Engineer: The surface this nanobody covers on ribosome-binding factor A, from Oceanospirillales, spans helices, a strand and nearby loops.

Target: MSREFKRTDRIGEQLQKELAQLIQFQVKDPRLGMVTVNHVRISPDLGHADVFVTVLGKDSEAEAKDDLAVLNSATGFLRREVGKAIKMRVLPQLRFRYDTSLVQGQKLSSLIEKAVSEDKARNQDDSADQNQQED

Starting nanobody: QVQLQESGGGLVQAGGSLRLSCAASGSISSLLAVGWYRQAPGKQRELLASILSSGSIIYADSVKDRFTISRDNAKNTVYLQINSLKPEDTAVYYCNSLERLSPRGFIFYWGQGTQVTVSS

Analyst: Every structure and binding outcome here comes from a model, and none from measurement. Numbering runs sequentially along each chain, with no antibody scheme.

Engineer: What does F108L do in the binder's CDR3?

Analyst: Computed binding goes up. Leucine keeps the backbone hydrogen bond to target Q16 and the packing on target T36, N38 and L108. It loses target I112 but pairs backbones with V37, so closer strand pairing may explain the gain. This becomes the parent sequence.

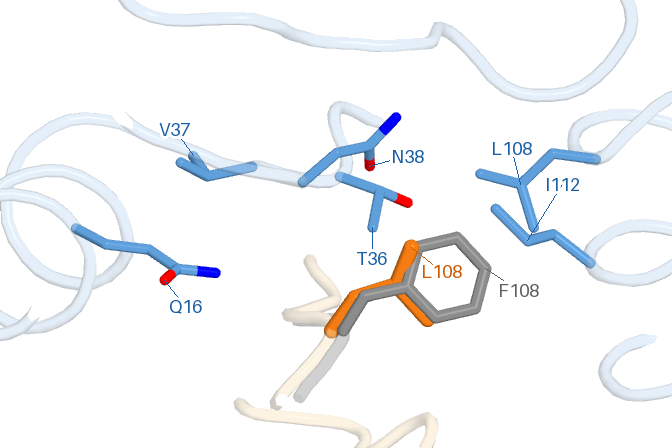
F108L beside target Q16, T36, V37 and N38, with the old side chain gray, the new one orange and target residues blue. Here and below, any dashes link polar atoms that lie close in one sampled model; a bond that most other predictions lack is treated as absent in the text.

Engineer: And S53D in CDR2 with R104F in CDR3?

Analyst: The mutant ranks far worse and has no reliable pose. In the parent sequence, S53's backbone hydrogen-bonds to target R122, while R104 only grazes target Q24, M34 and V35. Neither replacement can be blamed alone.

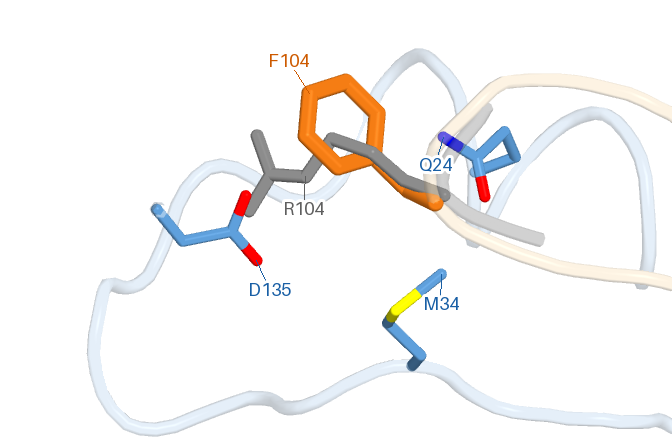
R104F laid onto the parent pose, near target Q24 and M34.

Engineer: What about S56G in CDR2?

Analyst: That is a large predicted loss, with no trustworthy placement. Glycine removes the hydroxyl that hydrogen-bonds to target E118, and may also loosen the loop.

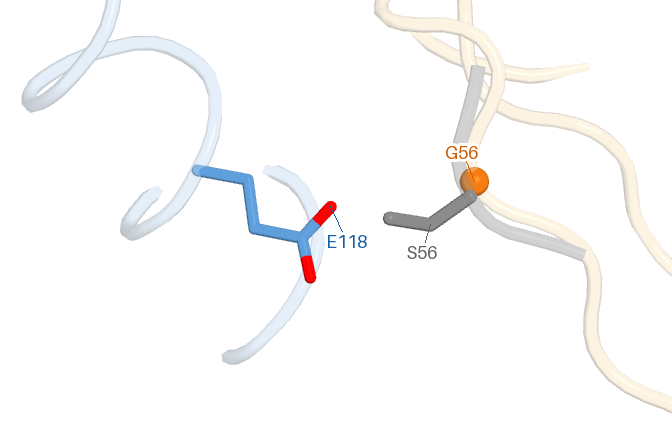
S56G overlaid on the parent pose, beside target E118.

Engineer: How do S102Q and F106G fare together in CDR3?

Analyst: They underperform in silico, leaving the pose uncertain. S102 hydrogen-bonds to target Q24 and touches F25. F106 lies against target M34, T36 and V116 and pairs backbones with V35 and V37. Losing that ring is a plausible cause, though not an isolated one.

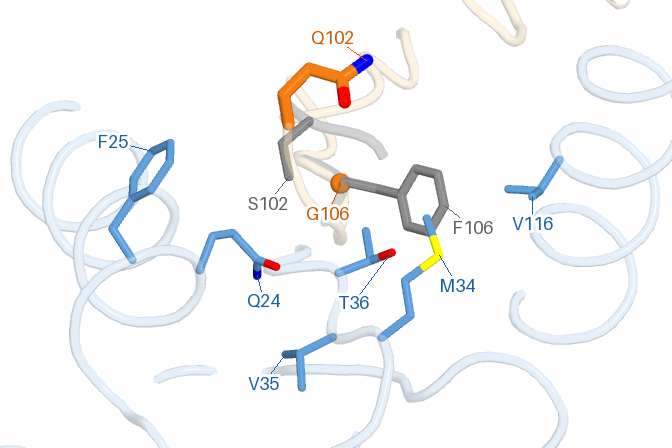
F106G and S102Q with target Q24, F25, M34, T36 and V116.

Engineer: And S53E alone?

Analyst: Computed binding goes down sharply, and the model cannot settle on a pose. Serine's bond to target R122 uses backbone that glutamate also has, so the contacts don't explain this.

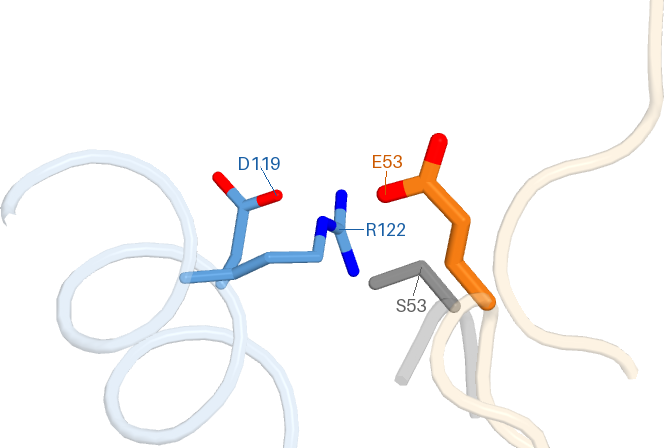
S53E superimposed on the parent pose, near target D119 and R122.

Engineer: What happens with G105R in CDR3?

Analyst: It is expected to reduce affinity greatly. Glycine's backbone hydrogen-bonds to target Q24, whereas the mutant has no dependable pose. Arginine may be too long or too charged for this spot.

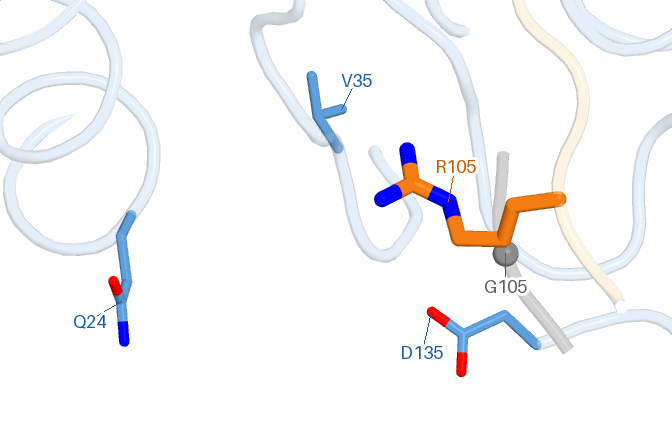
G105R near target Q24 and V35.

Engineer: And G105V?

Analyst: It ranks far better. Valine trades the backbone bond for packing against target A20, I23, Q24 and V35. A compact nonpolar group probably fills a largely hydrophobic space that glycine leaves empty. The parent sequence now carries V105 along with L108.

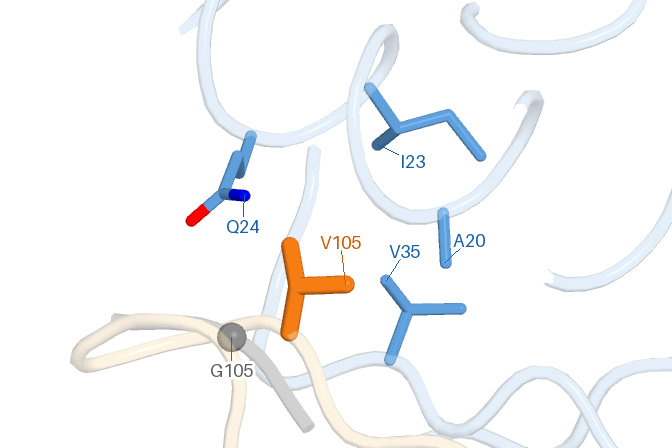
G105V among target A20, I23, Q24 and V35.

Engineer: What about S53E with L108F on that background?

Analyst: The pair outperforms it in silico. S53 only brushes target D119 and R122, and glutamate finds no stable partner. Phenylalanine keeps leucine's contacts with target Q16, T36, V37 and N38. Elsewhere, binder framework residues L47 and D61 gain packing and a salt bridge, respectively, with target K107. Neither replacement earns sole credit, and the earlier results at these positions suggest context matters. Both join the parent sequence.

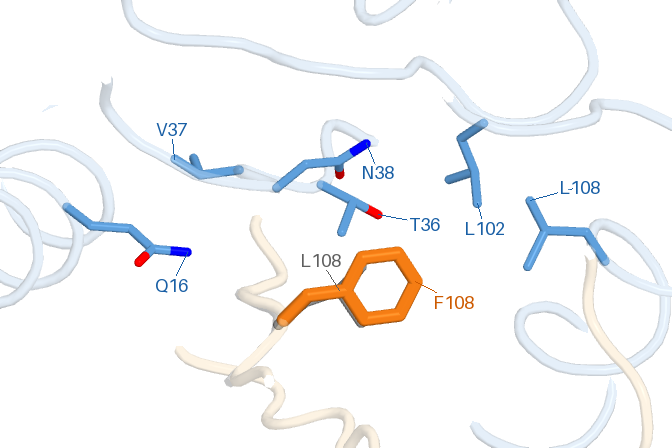
L108F beside target Q16, T36, V37 and N38.

Engineer: How does R100I do in CDR3?

Analyst: The predicted loss is large, with no credible pose. Arginine rests on target V116 and forms a salt bridge with D119. Isoleucine cannot pair with that charge, which is the likely cost.

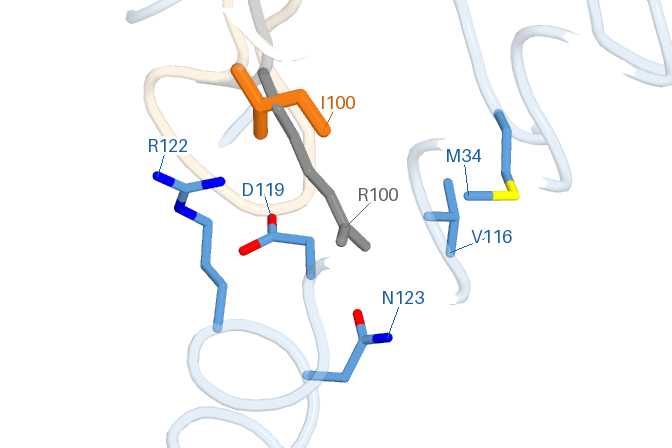
R100I placed on the parent pose, near target V116 and D119.

Engineer: And R104Q with F106G?

Analyst: This mutant ranks far worse. Backbone pairing with the target strand survives. However, R104's hydrogen bonds to the backbone of target V27, D29 and L32 vanish, along with its M34 contact. So does F106's packing on target M34, T36, I112 and V116. Strand pairing alone seems insufficient.

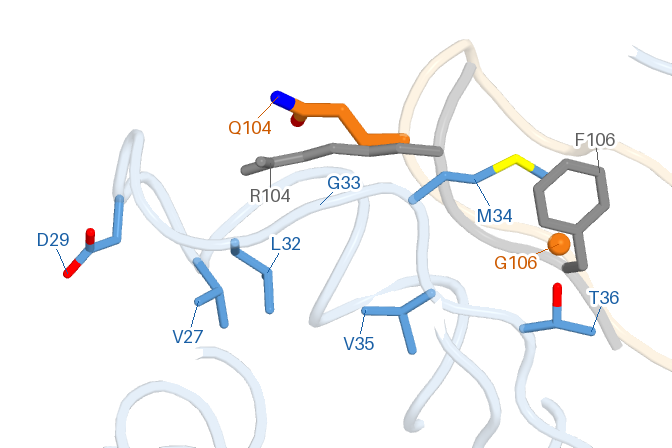
R104Q and F106G with target V27, D29, L32, M34 and T36.

Engineer: What does R104I do by itself?

Analyst: Computed binding is about unchanged, so the parent sequence stays. Isoleucine gives up those loop hydrogen bonds but lies against target L32 and M34, still pairing backbones with V35. Nonpolar contact apparently compensates. That hints, without proof, that F106G drives the previous loss.

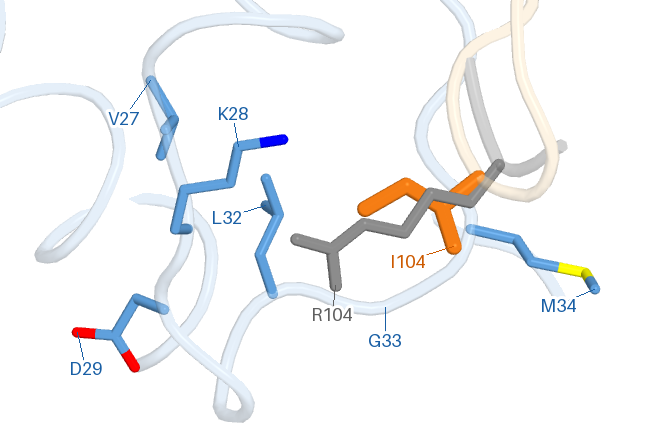
R104I beside target V27, D29, L32 and M34.

Engineer: What about E99Q and F108R, both in CDR3?

Analyst: Together they are expected to reduce affinity. Neutral Q99 loses the salt bridge to target K17. R108 keeps the backbone bonds and adds a hydrogen bond to target N38, but leaves T36, and the pose shifts. Either replacement could be responsible.

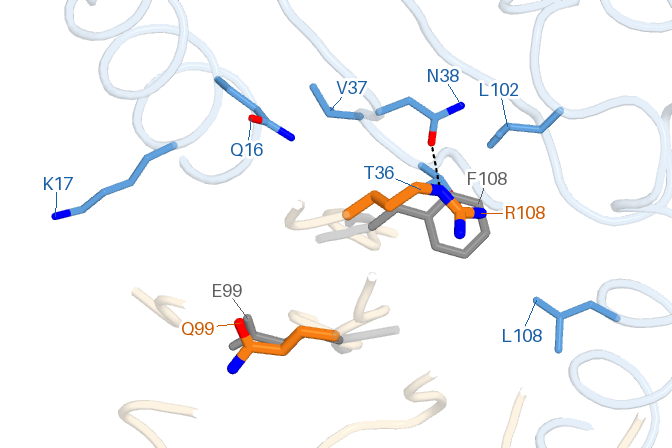
F108R and E99Q with target Q16, K17, T36 and N38.

Engineer: And L98H with E99T in the same loop?

Analyst: The mutant underperforms in silico. Leucine only skims target T36, I112 and A115, whereas histidine hydrogen-bonds to T36 and packs against it and I112. Threonine drops the bridge to target K17, and the binder moves. Both losing mutants at position 99 lack that bridge, suggesting it helps, though neither isolates it.

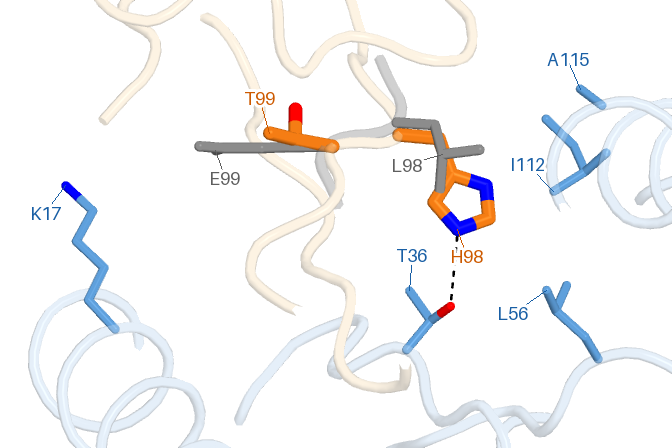
L98H and E99T with target K17, T36, I112 and A115.

Engineer: How about the binder's L32V in CDR1 with Y59W in CDR2?

Analyst: They rank about level with the parent sequence and are not kept. Valine touches target A115 as leucine does. Tryptophan loses tyrosine's backbone hydrogen bond and hardly reaches target K107. Around target E118, binder S56 loses its bond while L52 and S54 gain contacts, so the effects may cancel.

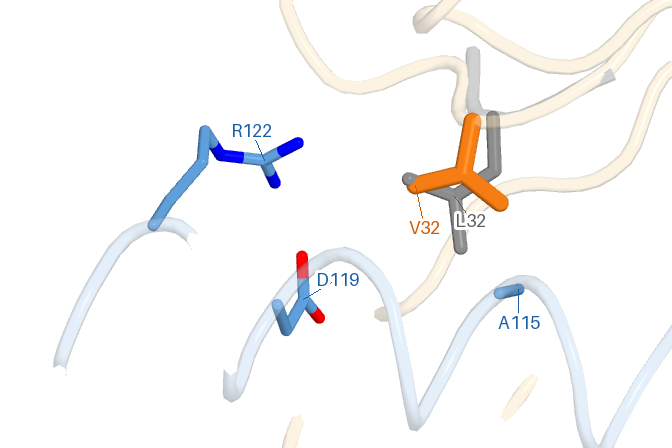
L32V near target A115, D119 and R122.

Engineer: What comes of S56E?

Analyst: A predicted loss. Glutamate still lies against target K114 and adds a salt bridge to it, but serine's hydrogen bond to target E118 gives way to neighboring negative charges. Repulsion and the missing donor probably outweigh the bridge.

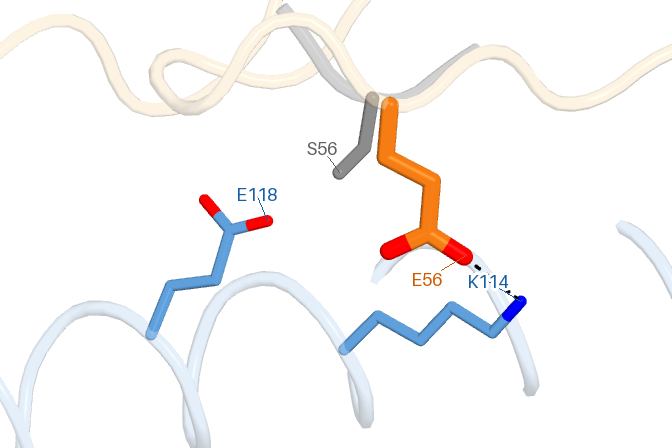
S56E with target K114 and E118.

Engineer: And F108Q?

Analyst: Computed binding drops steeply. Glutamine keeps the contacts with target Q16, T36, V37 and N38, even adding a hydrogen bond to N38, so the contacts don't explain it. Considering leucine, phenylalanine and arginine too, I infer that this position prefers a hydrophobic side chain.

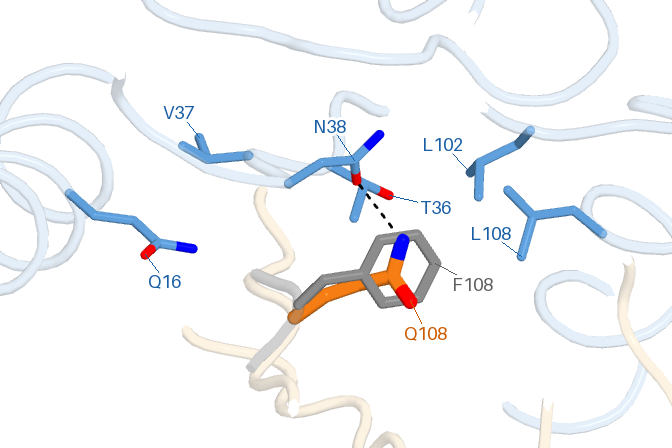
F108Q beside target Q16, T36, V37 and N38.

Engineer: What about S54N in CDR2?

Analyst: It ranks worse. Serine hydrogen-bonds to target E118, which asparagine scarcely touches, and binder L32 and S50 lose their packing on target A115 and L111. The short hydroxyl seems better placed than the longer amide.

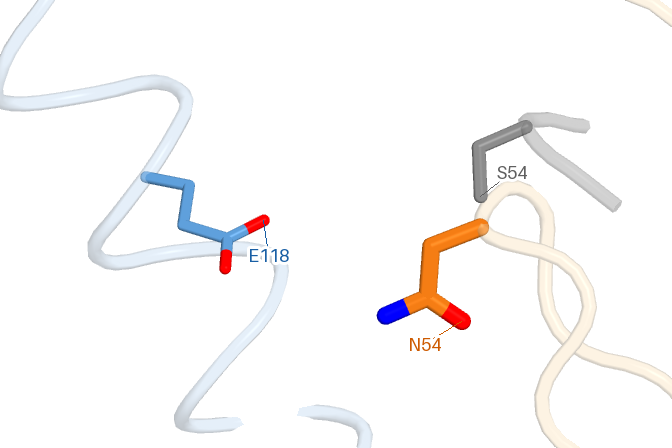
S54N beside target E118.

Engineer: Which design comes out best overall?

Analyst: The one from the S53E and L108F mutant, which ranks far better than the start and has a confidently predicted interface. With F108 restored, it differs from the start only by S53E and G105V.

Final nanobody: QVQLQESGGGLVQAGGSLRLSCAASGSISSLLAVGWYRQAPGKQRELLASILESGSIIYADSVKDRFTISRDNAKNTVYLQINSLKPEDTAVYYCNSLERLSPRVFIFYWGQGTQVTVSS

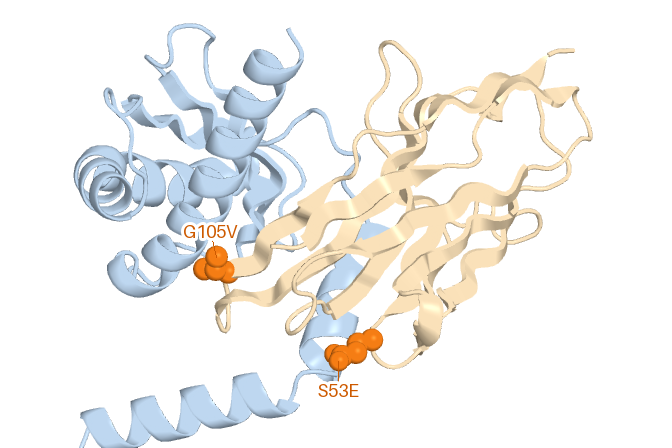
The final complex, with the target pale blue, the binder pale orange and side chains differing from the start as orange spheres.

Engineer: So what does this target want from a binder?

Analyst: The predictions favor a CDR3 that pairs backbones with target V35 and V37 and adds nonpolar packing. That means compact valine at binder 105 against target A20 and I23, a hydrophobe at 108 over target T36, and probably phenylalanine at 106 across target M34 and V116. Binder 104 accepts arginine or isoleucine.

They also favor matched charges, with binder R100 facing target D119 and, less certainly, binder E99 facing target K17. Serines at binder 54 and 56 suit target E118. The binder's framework adds contacts with the target's T100 to V103 loop and K107, though no replacement probes residues 44 to 47 or 61.

The predictions argue against arginine at binder 105, polar side chains at 108, glycine at 56 or 106, an acid at 56 and losing the charge at 100. Glutamate at 53 appears to depend on its background, so it offers no general rule.